# Editing a nanobody against an Acinetobacter Arm DNA-binding domain

The target is an Arm DNA-binding domain-containing protein from Acinetobacter, possibly just one domain of it.

Target sequence: MSRAINRLTALKVKNLKFDESTSNKYTDGDGLYLQINKNGSKYWRMDYTNPITKKRNTLALGVYPTIALEQARKRRDEVKLQLAEGKDPASERDSKREQAKLVVYQKVC

Starting nanobody: QVQLVETGGGLVQPGGSLRLSCTASGFTLINNDITWYRQAPGKQRELVAVIIVVFGDTNYTDSVRGRFTISRDNTKNMVYLQMNSLKPEDTAVYYCNVFDSDSWGQGTQVTVSS

Modelled complex:
Amino acid sequence: MSRAINRLTALKVKNLKFDESTSNKYTDGDGLYLQINKNGSKYWRMDYTNPITKKRNTLALGVYPTIALEQARKRRDEVKLQLAEGKDPASERDSKREQAKLVVYQKVC
Amino acid sequence: QVQLVETGGGLVQPGGSLRLSCTASGFTLINNDITWYRQAPGKQRELVAVIIVVFGDTNYTDSVRGRFTISRDNTKNMVYLQMNSLKPEDTAVYYCNVFDSDSWGQGTQVTVSS
């Protein structure tokens, strides 16, 4: 069974290093990527379209290794469900099913 | 342009407490992981605490775990570092920043003198 997502492996994430010659952005799919900083730190981000404003936005999903690949994917999938419902994950809208996983307050830039 | 401003530093006796504040102009803290760093004279800047603002998850360097607490106030677009049981070795300039930024503010001086 083929997947257009889940392109990274745990081993690749562990071994990736900052490289001045690249973007240091490694896509897993559906907007999730690993960003590697100049100091070697690894950071989960998700690009998405705000379903209310229709503007592109980026959400920080965590810092590796505190948030491992599978946890980052879980957070991506939770954000995808909110987007499918027409919700902005960075908004403080009333959703009791989100409180343990996503507490959101946003100023739009 | 991202601009972060650190406040709340000062002179305190060992065992005392201070609360540092990190405020932002021109961007949304909730979309970012915010990190407190510190730099003592003659030393490299070191990570102290991080908060994943959207989820509220935190982590700490070992030397401050149990004494320092990083937190957020989303209604004020602020991140805090509560520092308890301060020790002379905590003396440093403290900075907040987004995780991958090379831009540093002035920082706020914390001095713990015996």
């Amino acid at each position: 069974m083929s997947r257009a997502i889940n392109r990274l492996t745990a081993l690749k994430v562990k071994n990736l290093k900052f490289d001045e010659s690249t973007s240091n952005k490694y896509t897993d799919g559906d907007g999730l990527y690993l960003q590697i900083n100049k100091n070697g730190s690894k950071y989960w981000r998700m690009d998405y379209t705000n379903p209310i404003t229709k503007k592109r936005n980026t959400l920080a999903l965590g810092v590796y290794p505190t948030i491992a690949l599978e946890q980052a994917r879980k957070r991506r999938d939770e954000v995808k469900l909110q987007l499918a419902e027409g919700k902005d994950p960075a908004s403080e809208r009333d959703s009791k099913r989100e409180q343990a996983k996503l507490v959101v307050y946003q100023k739009v830039c | 342009q991202v601009q972060l401003v650190e406040t709340g530093g000062g002179l305190v006796q060992p065992g005392g407490s201070l609360r540092l504040s990190c405020t932002a102009s021109g961007f949304t803290l909730i979309n970012n992981d915010i990190t407190w760093y510190r730099q003592a004279p003659g030393k490299q800047r070191e990570l102290v605490a991080v908060i994943i603002v959207v989820f509220g998850d935190t982590n700490y360097t070992d030397s401050v775990r149990g004494r320092f607490t990083i937190s957020r106030d989303n209604t004020k677009n602020m991140v805090y570092l509560q520092m308890n049981s301060l020790k002379p070795e905590d003396t440093a300039v403290y900075y907040c920043n987004v995780f991958d930024s090379d831009s540093w503010g002035q920082g706020t001086q914390v001095t713990v003198s015996s």

The site on the target is mostly strands, mixing polar N37 and positive R45 with aromatic Y43 and a largely nonpolar stretch from L59 to V63. Loops and a helix carrying R75 complete it.

All structures and binding changes here are computed predictions, not measurements. Numbering runs sequentially along each chain, with no antibody scheme. Every edit is to the nanobody, whose binding loops are CDR1, CDR2 and CDR3.

The starting nanobody is the first working design, meaning the best so far. It cannot be placed reliably on the target, so what its residues touch is unknown.

## Step 1: N59G and D100W

What happens when CDR2 loses an amide side chain and CDR3 trades an acid for tryptophan?

Result: Predicted affinity falls, and both edits are dropped. No dependable contacts explain why.

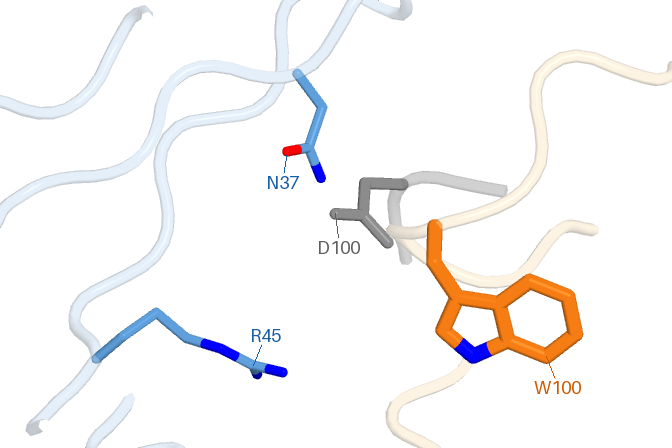
D100W beside target N37 and R45, with the old side chain gray, the new one orange and target residues blue. The close-ups each come from a single predicted structure, whose polar contacts are dashed; the text counts only contacts that most of the models share.

## Step 2: D33L and F55L

Does leucine suit both an acidic CDR1 position and an aromatic CDR2 position?

Result: The modelled interaction gets weaker. Losing either the charge or the ring could be responsible.

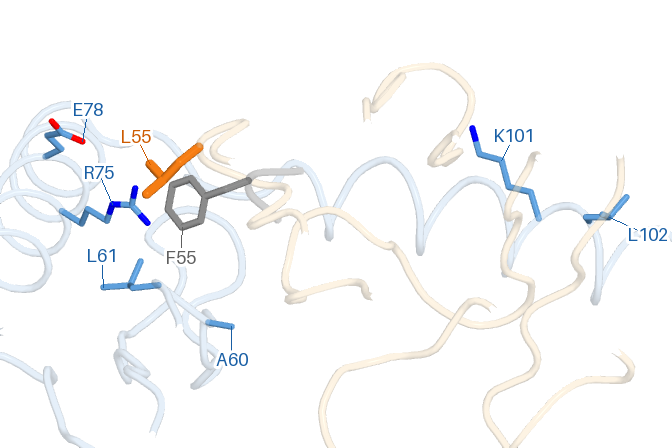
F55L with target residues including L61, R75 and E78.

## Step 3: D33Q and F55E

What if the same positions take a neutral amide and an acid, respectively?

Result: Predicted affinity decreases. Moving the negative charge between loops leaves the placement unresolved.

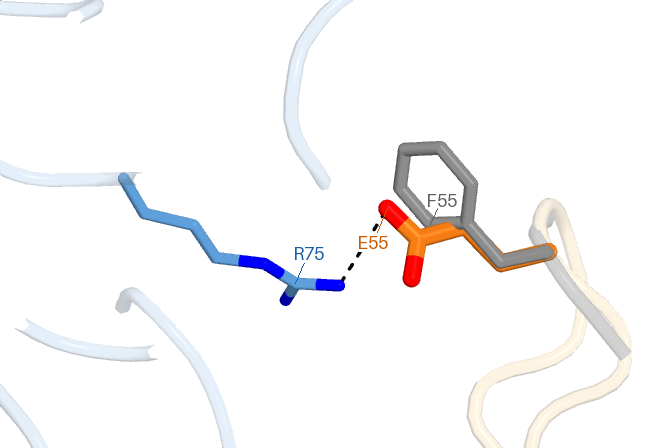
F55E near target R75, with the old binder overlaid on the new pose.

## Step 4: N31Q, F55Y and F99L

How about a longer CDR1 amide, a hydroxyl on the CDR2 ring and leucine replacing a CDR3 ring?

Result: Though chemically conservative, this trio is inferior by the score.

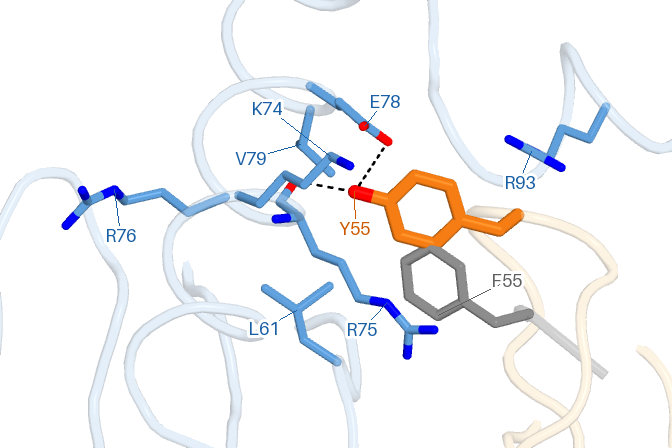
F55Y with target residues including L61, R75 and V79.

## Step 5: D33M, V50I and D57W

Is it useful to swap acids in CDR1 and CDR2 for hydrophobic side chains while enlarging a CDR2 valine?

Result: Predicted affinity falls, and the extra nonpolar surface brings no settled pose.

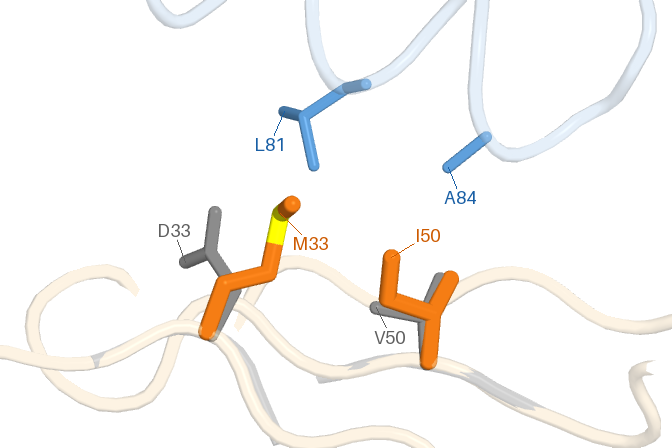
D33M and V50I near target L81 and A84, with the old binder overlaid.

## Step 6: I30Y and F99V

What if CDR1 gains an aromatic ring while CDR3 gives one up?

Result: The modelled interaction gets weaker, for reasons the uncertain pose cannot reveal.

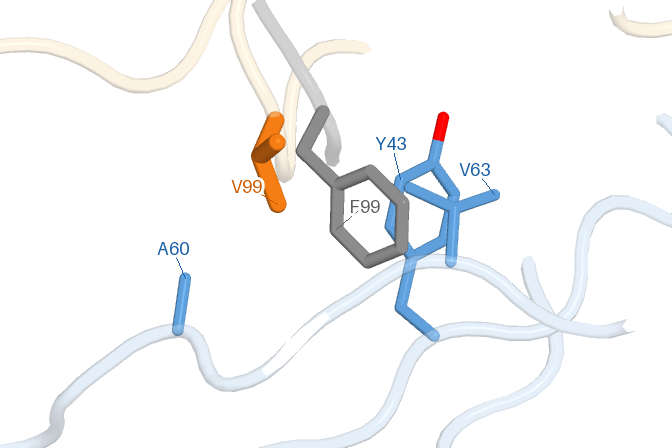
F99V near target Y43, A60 and V63, with the old binder overlaid.

## Step 7: T28F, I30Y and D33H

How does CDR1 fare with three new rings, one replacing its acid?

Result: The bulkier loop is inferior by the score, so the working design stays unchanged.

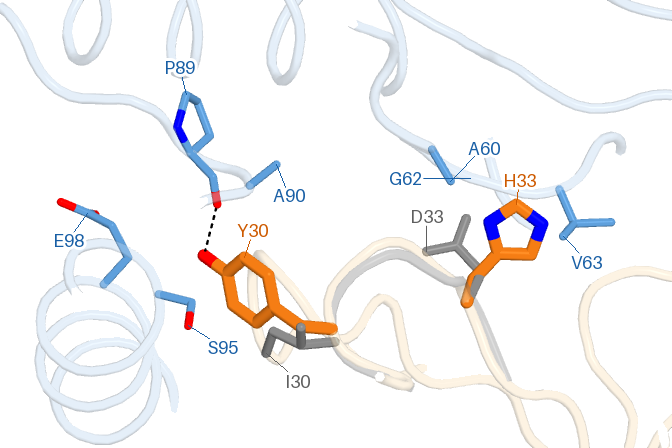
D33H and I30Y with target residues including A60, V63 and A90, with the old binder overlaid.

## Step 8: I30R and D102S

Does a more positive nanobody help, with arginine added to CDR1 and an acid removed from CDR3?

Result: Predicted affinity decreases. Repulsion from this basic target is plausible, but no reliable contacts confirm it.

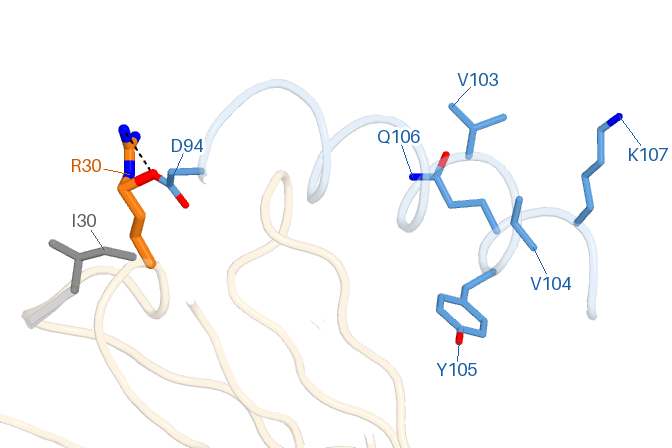
I30R with target residues including D94, Y105 and K107.

## Step 9: I30G, N31D and D100G

What comes of putting glycines in CDR1 and CDR3 and turning a CDR1 amide into an acid?

Result: Predicted affinity falls. The glycines may remove useful side chains or loosen the loops.

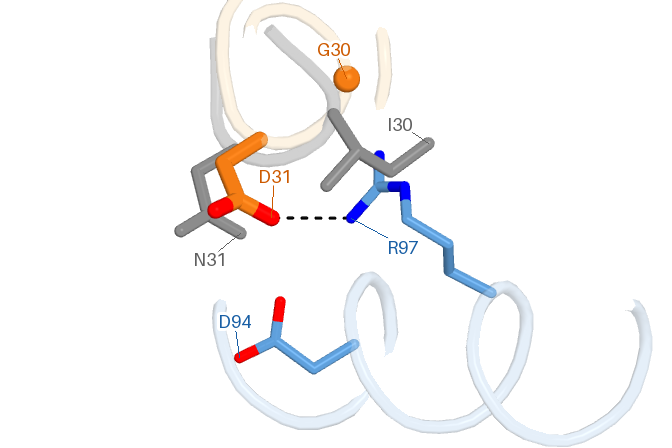
N31D and I30G near target D94 and R97, with the old binder overlaid.

## Step 10: T28Q and D100F

Can a longer polar side chain in CDR1 work with phenylalanine replacing a CDR3 acid?

Result: The pair makes the modelled interaction weaker and is set aside.

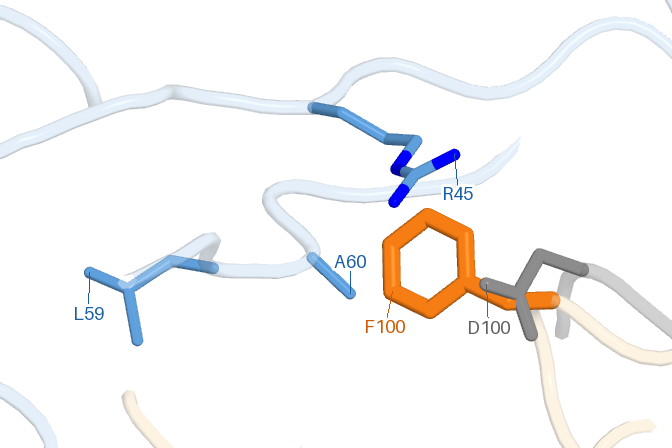
D100F near target R45, L59 and A60, with the old binder overlaid.

## Step 11: N31F, F55S and D57Y

What if rings replace a CDR1 amide and a CDR2 acid, while CDR2's phenylalanine shrinks to serine?

Result: This rearrangement is inferior by the score, and its placement is unclear.

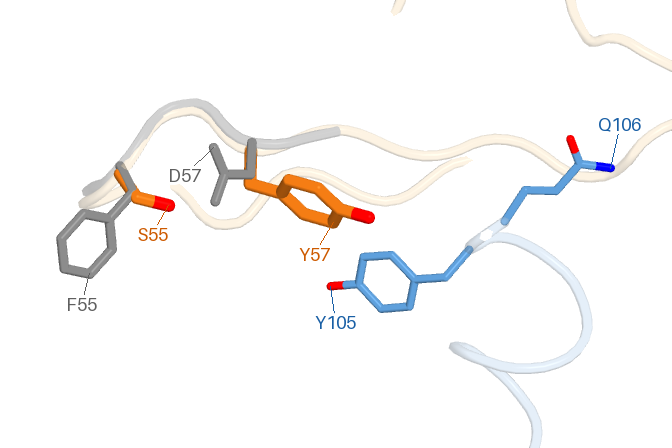
F55S and D57Y near target Y105 and Q106, with the old binder overlaid.

## Step 12: V53M and F55V

Does it pay to shift hydrophobic bulk within CDR2, lengthening one side chain and shortening another?

Result: Predicted affinity decreases, with no trustworthy contacts to interpret.

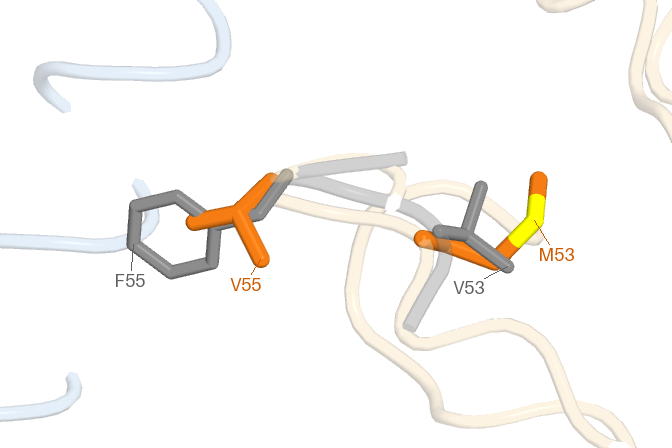
F55V and V53M with the old binder overlaid and no target residue near enough to draw.

## Step 13: F55W and D57W

How does CDR2 respond to tryptophans in place of its phenylalanine and aspartate?

Result: The modelled interaction gets weaker, perhaps through added bulk or lost charge. The starting nanobody remains the working design.

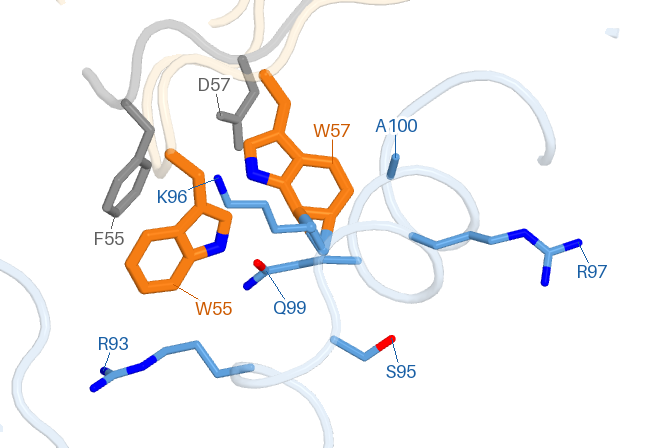
F55W and D57W with target residues including R93, K96 and R97, with the old binder overlaid.

## Step 14: T28Q and D33E

What if two CDR1 side chains with unknown contacts grow longer, one staying neutral and the other acidic?

Result: Predicted affinity rises, and both edits enter the working design. Nanobody E33 forms a salt bridge with target R45 and rests against target Y43 and A60, while nanobody Q28 makes no consistent contact.

Glutamate keeps aspartate's charge and reaches one carbon farther, which may be what pairing with the arginine requires. Leucine, glutamine, methionine and histidine lack that charge, and each appears here in a losing design. T28Q also appears in a losing pair, so D33E is the likelier contributor, though no variant isolates it.

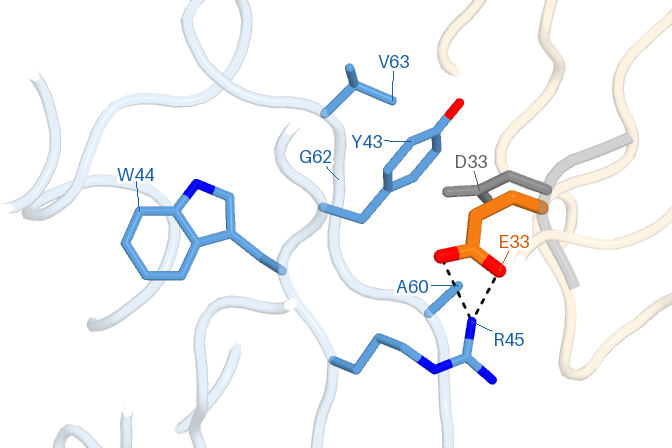
D33E with target residues including Y43, R45 and A60.

## Step 15: T58A and F99Q

In CDR2, T58 has no consistent partner, while CDR3's F99 lies against target Q35, N37, Y43 and R45. What happens when the threonine is trimmed and the ring becomes an amide?

Result: Predicted affinity increases by a large margin, and both edits are kept. Nanobody Q99 loses touch with target Q35 but stays against N37, Y43 and R45, adding a hydrogen bond to N37. Nanobody A58 remains without a partner. Elsewhere, nanobody V50 now meets target V63, and nanobody N59 meets target T66.

Glutamine probably suits this polar patch because it can both pack and hydrogen-bond through its side chain. Phenylalanine cannot do both, nor can the leucine and valine tried earlier. T58A could also contribute by shifting CDR2, so the credit belongs to the pair.

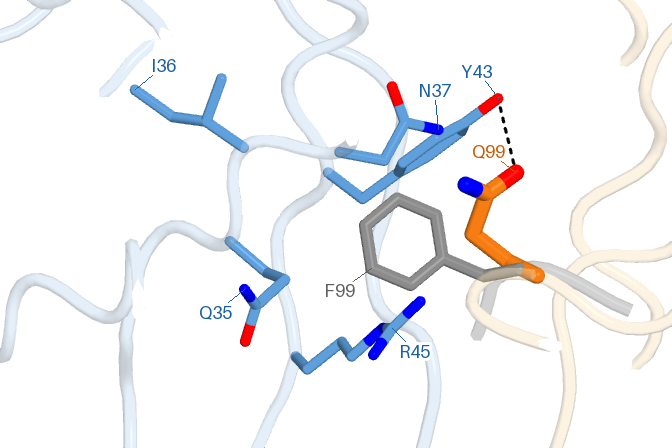
F99Q with target Q35, I36, N37, Y43 and R45.

## Step 16: N32M, I34M and V54L

In CDR1, N32 only grazes target A60 and I34 makes no lasting contact, while CDR2's V54 leans on target L59. What do two methionines and a leucine do here?

Result: The modelled interaction gets stronger, and all three edits are kept. Their own contacts look much the same: M32 grazes target A60, M34 has no steady partner and L54 rests on target L59.

Nearby, nanobody N31 gains contact with target L59 but loses a hydrogen bond to target Y48. Nanobody D57 settles against target I67, while nanobody N59 loses its packing and hydrogen bond with target T66. The loops may fit the nonpolar surface better, but these mixed changes do not clearly explain the gain or single out an edit.

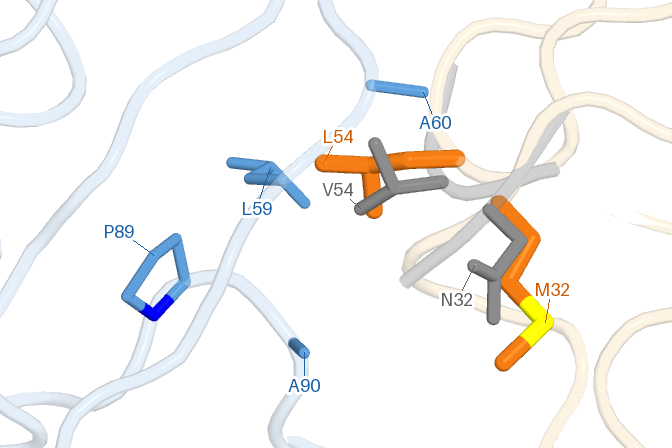
V54L and N32M with target L59, A60, P89 and A90.

## What this target wants from a binder

The best design carries T28Q, N32M, D33E, I34M, V54L, T58A and F99Q. It is far superior to the start by the score, and its interface is predicted with confidence.

Final nanobody: QVQLVETGGGLVQPGGSLRLSCTASGFQLINMEMTWYRQAPGKQRELVAVIIVLFGDANYTDSVRGRFTISRDNTKNMVYLQMNSLKPEDTAVYYCNVQDSDSWGQGTQVTVSS

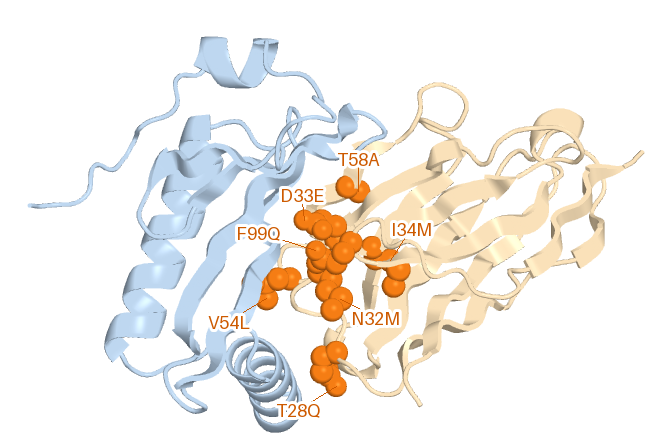
The final complex, with the target pale blue, the nanobody pale orange and side chains that differ from the start as orange spheres.

The predictions favor acids facing the target's arginines: nanobody E33 pairs with R45, and nanobody D57 with R75. They also favor hydrogen-bonding partners for its asparagines, with nanobody Q99 and D100 at target N37, framework Y37 at target N39, and nanobody N31 at target N57. That same N31 bonds backbone to backbone with target A60.

Hydrophobic side chains are favored along the target's L59 to V63 stretch, which is covered by CDR2's V50, I52, L54 and F55. Nanobody I30 adds a nonpolar contact with target A90.

The predictions discourage removing the acids at nanobody positions 33, 57 and 100, or replacing I30, N31 or F55. Every design that does so fares worse, although always with accompanying edits and an uncertain pose. Overall, they favor matching charge, reach and polarity to each patch over simply adding aromatic bulk.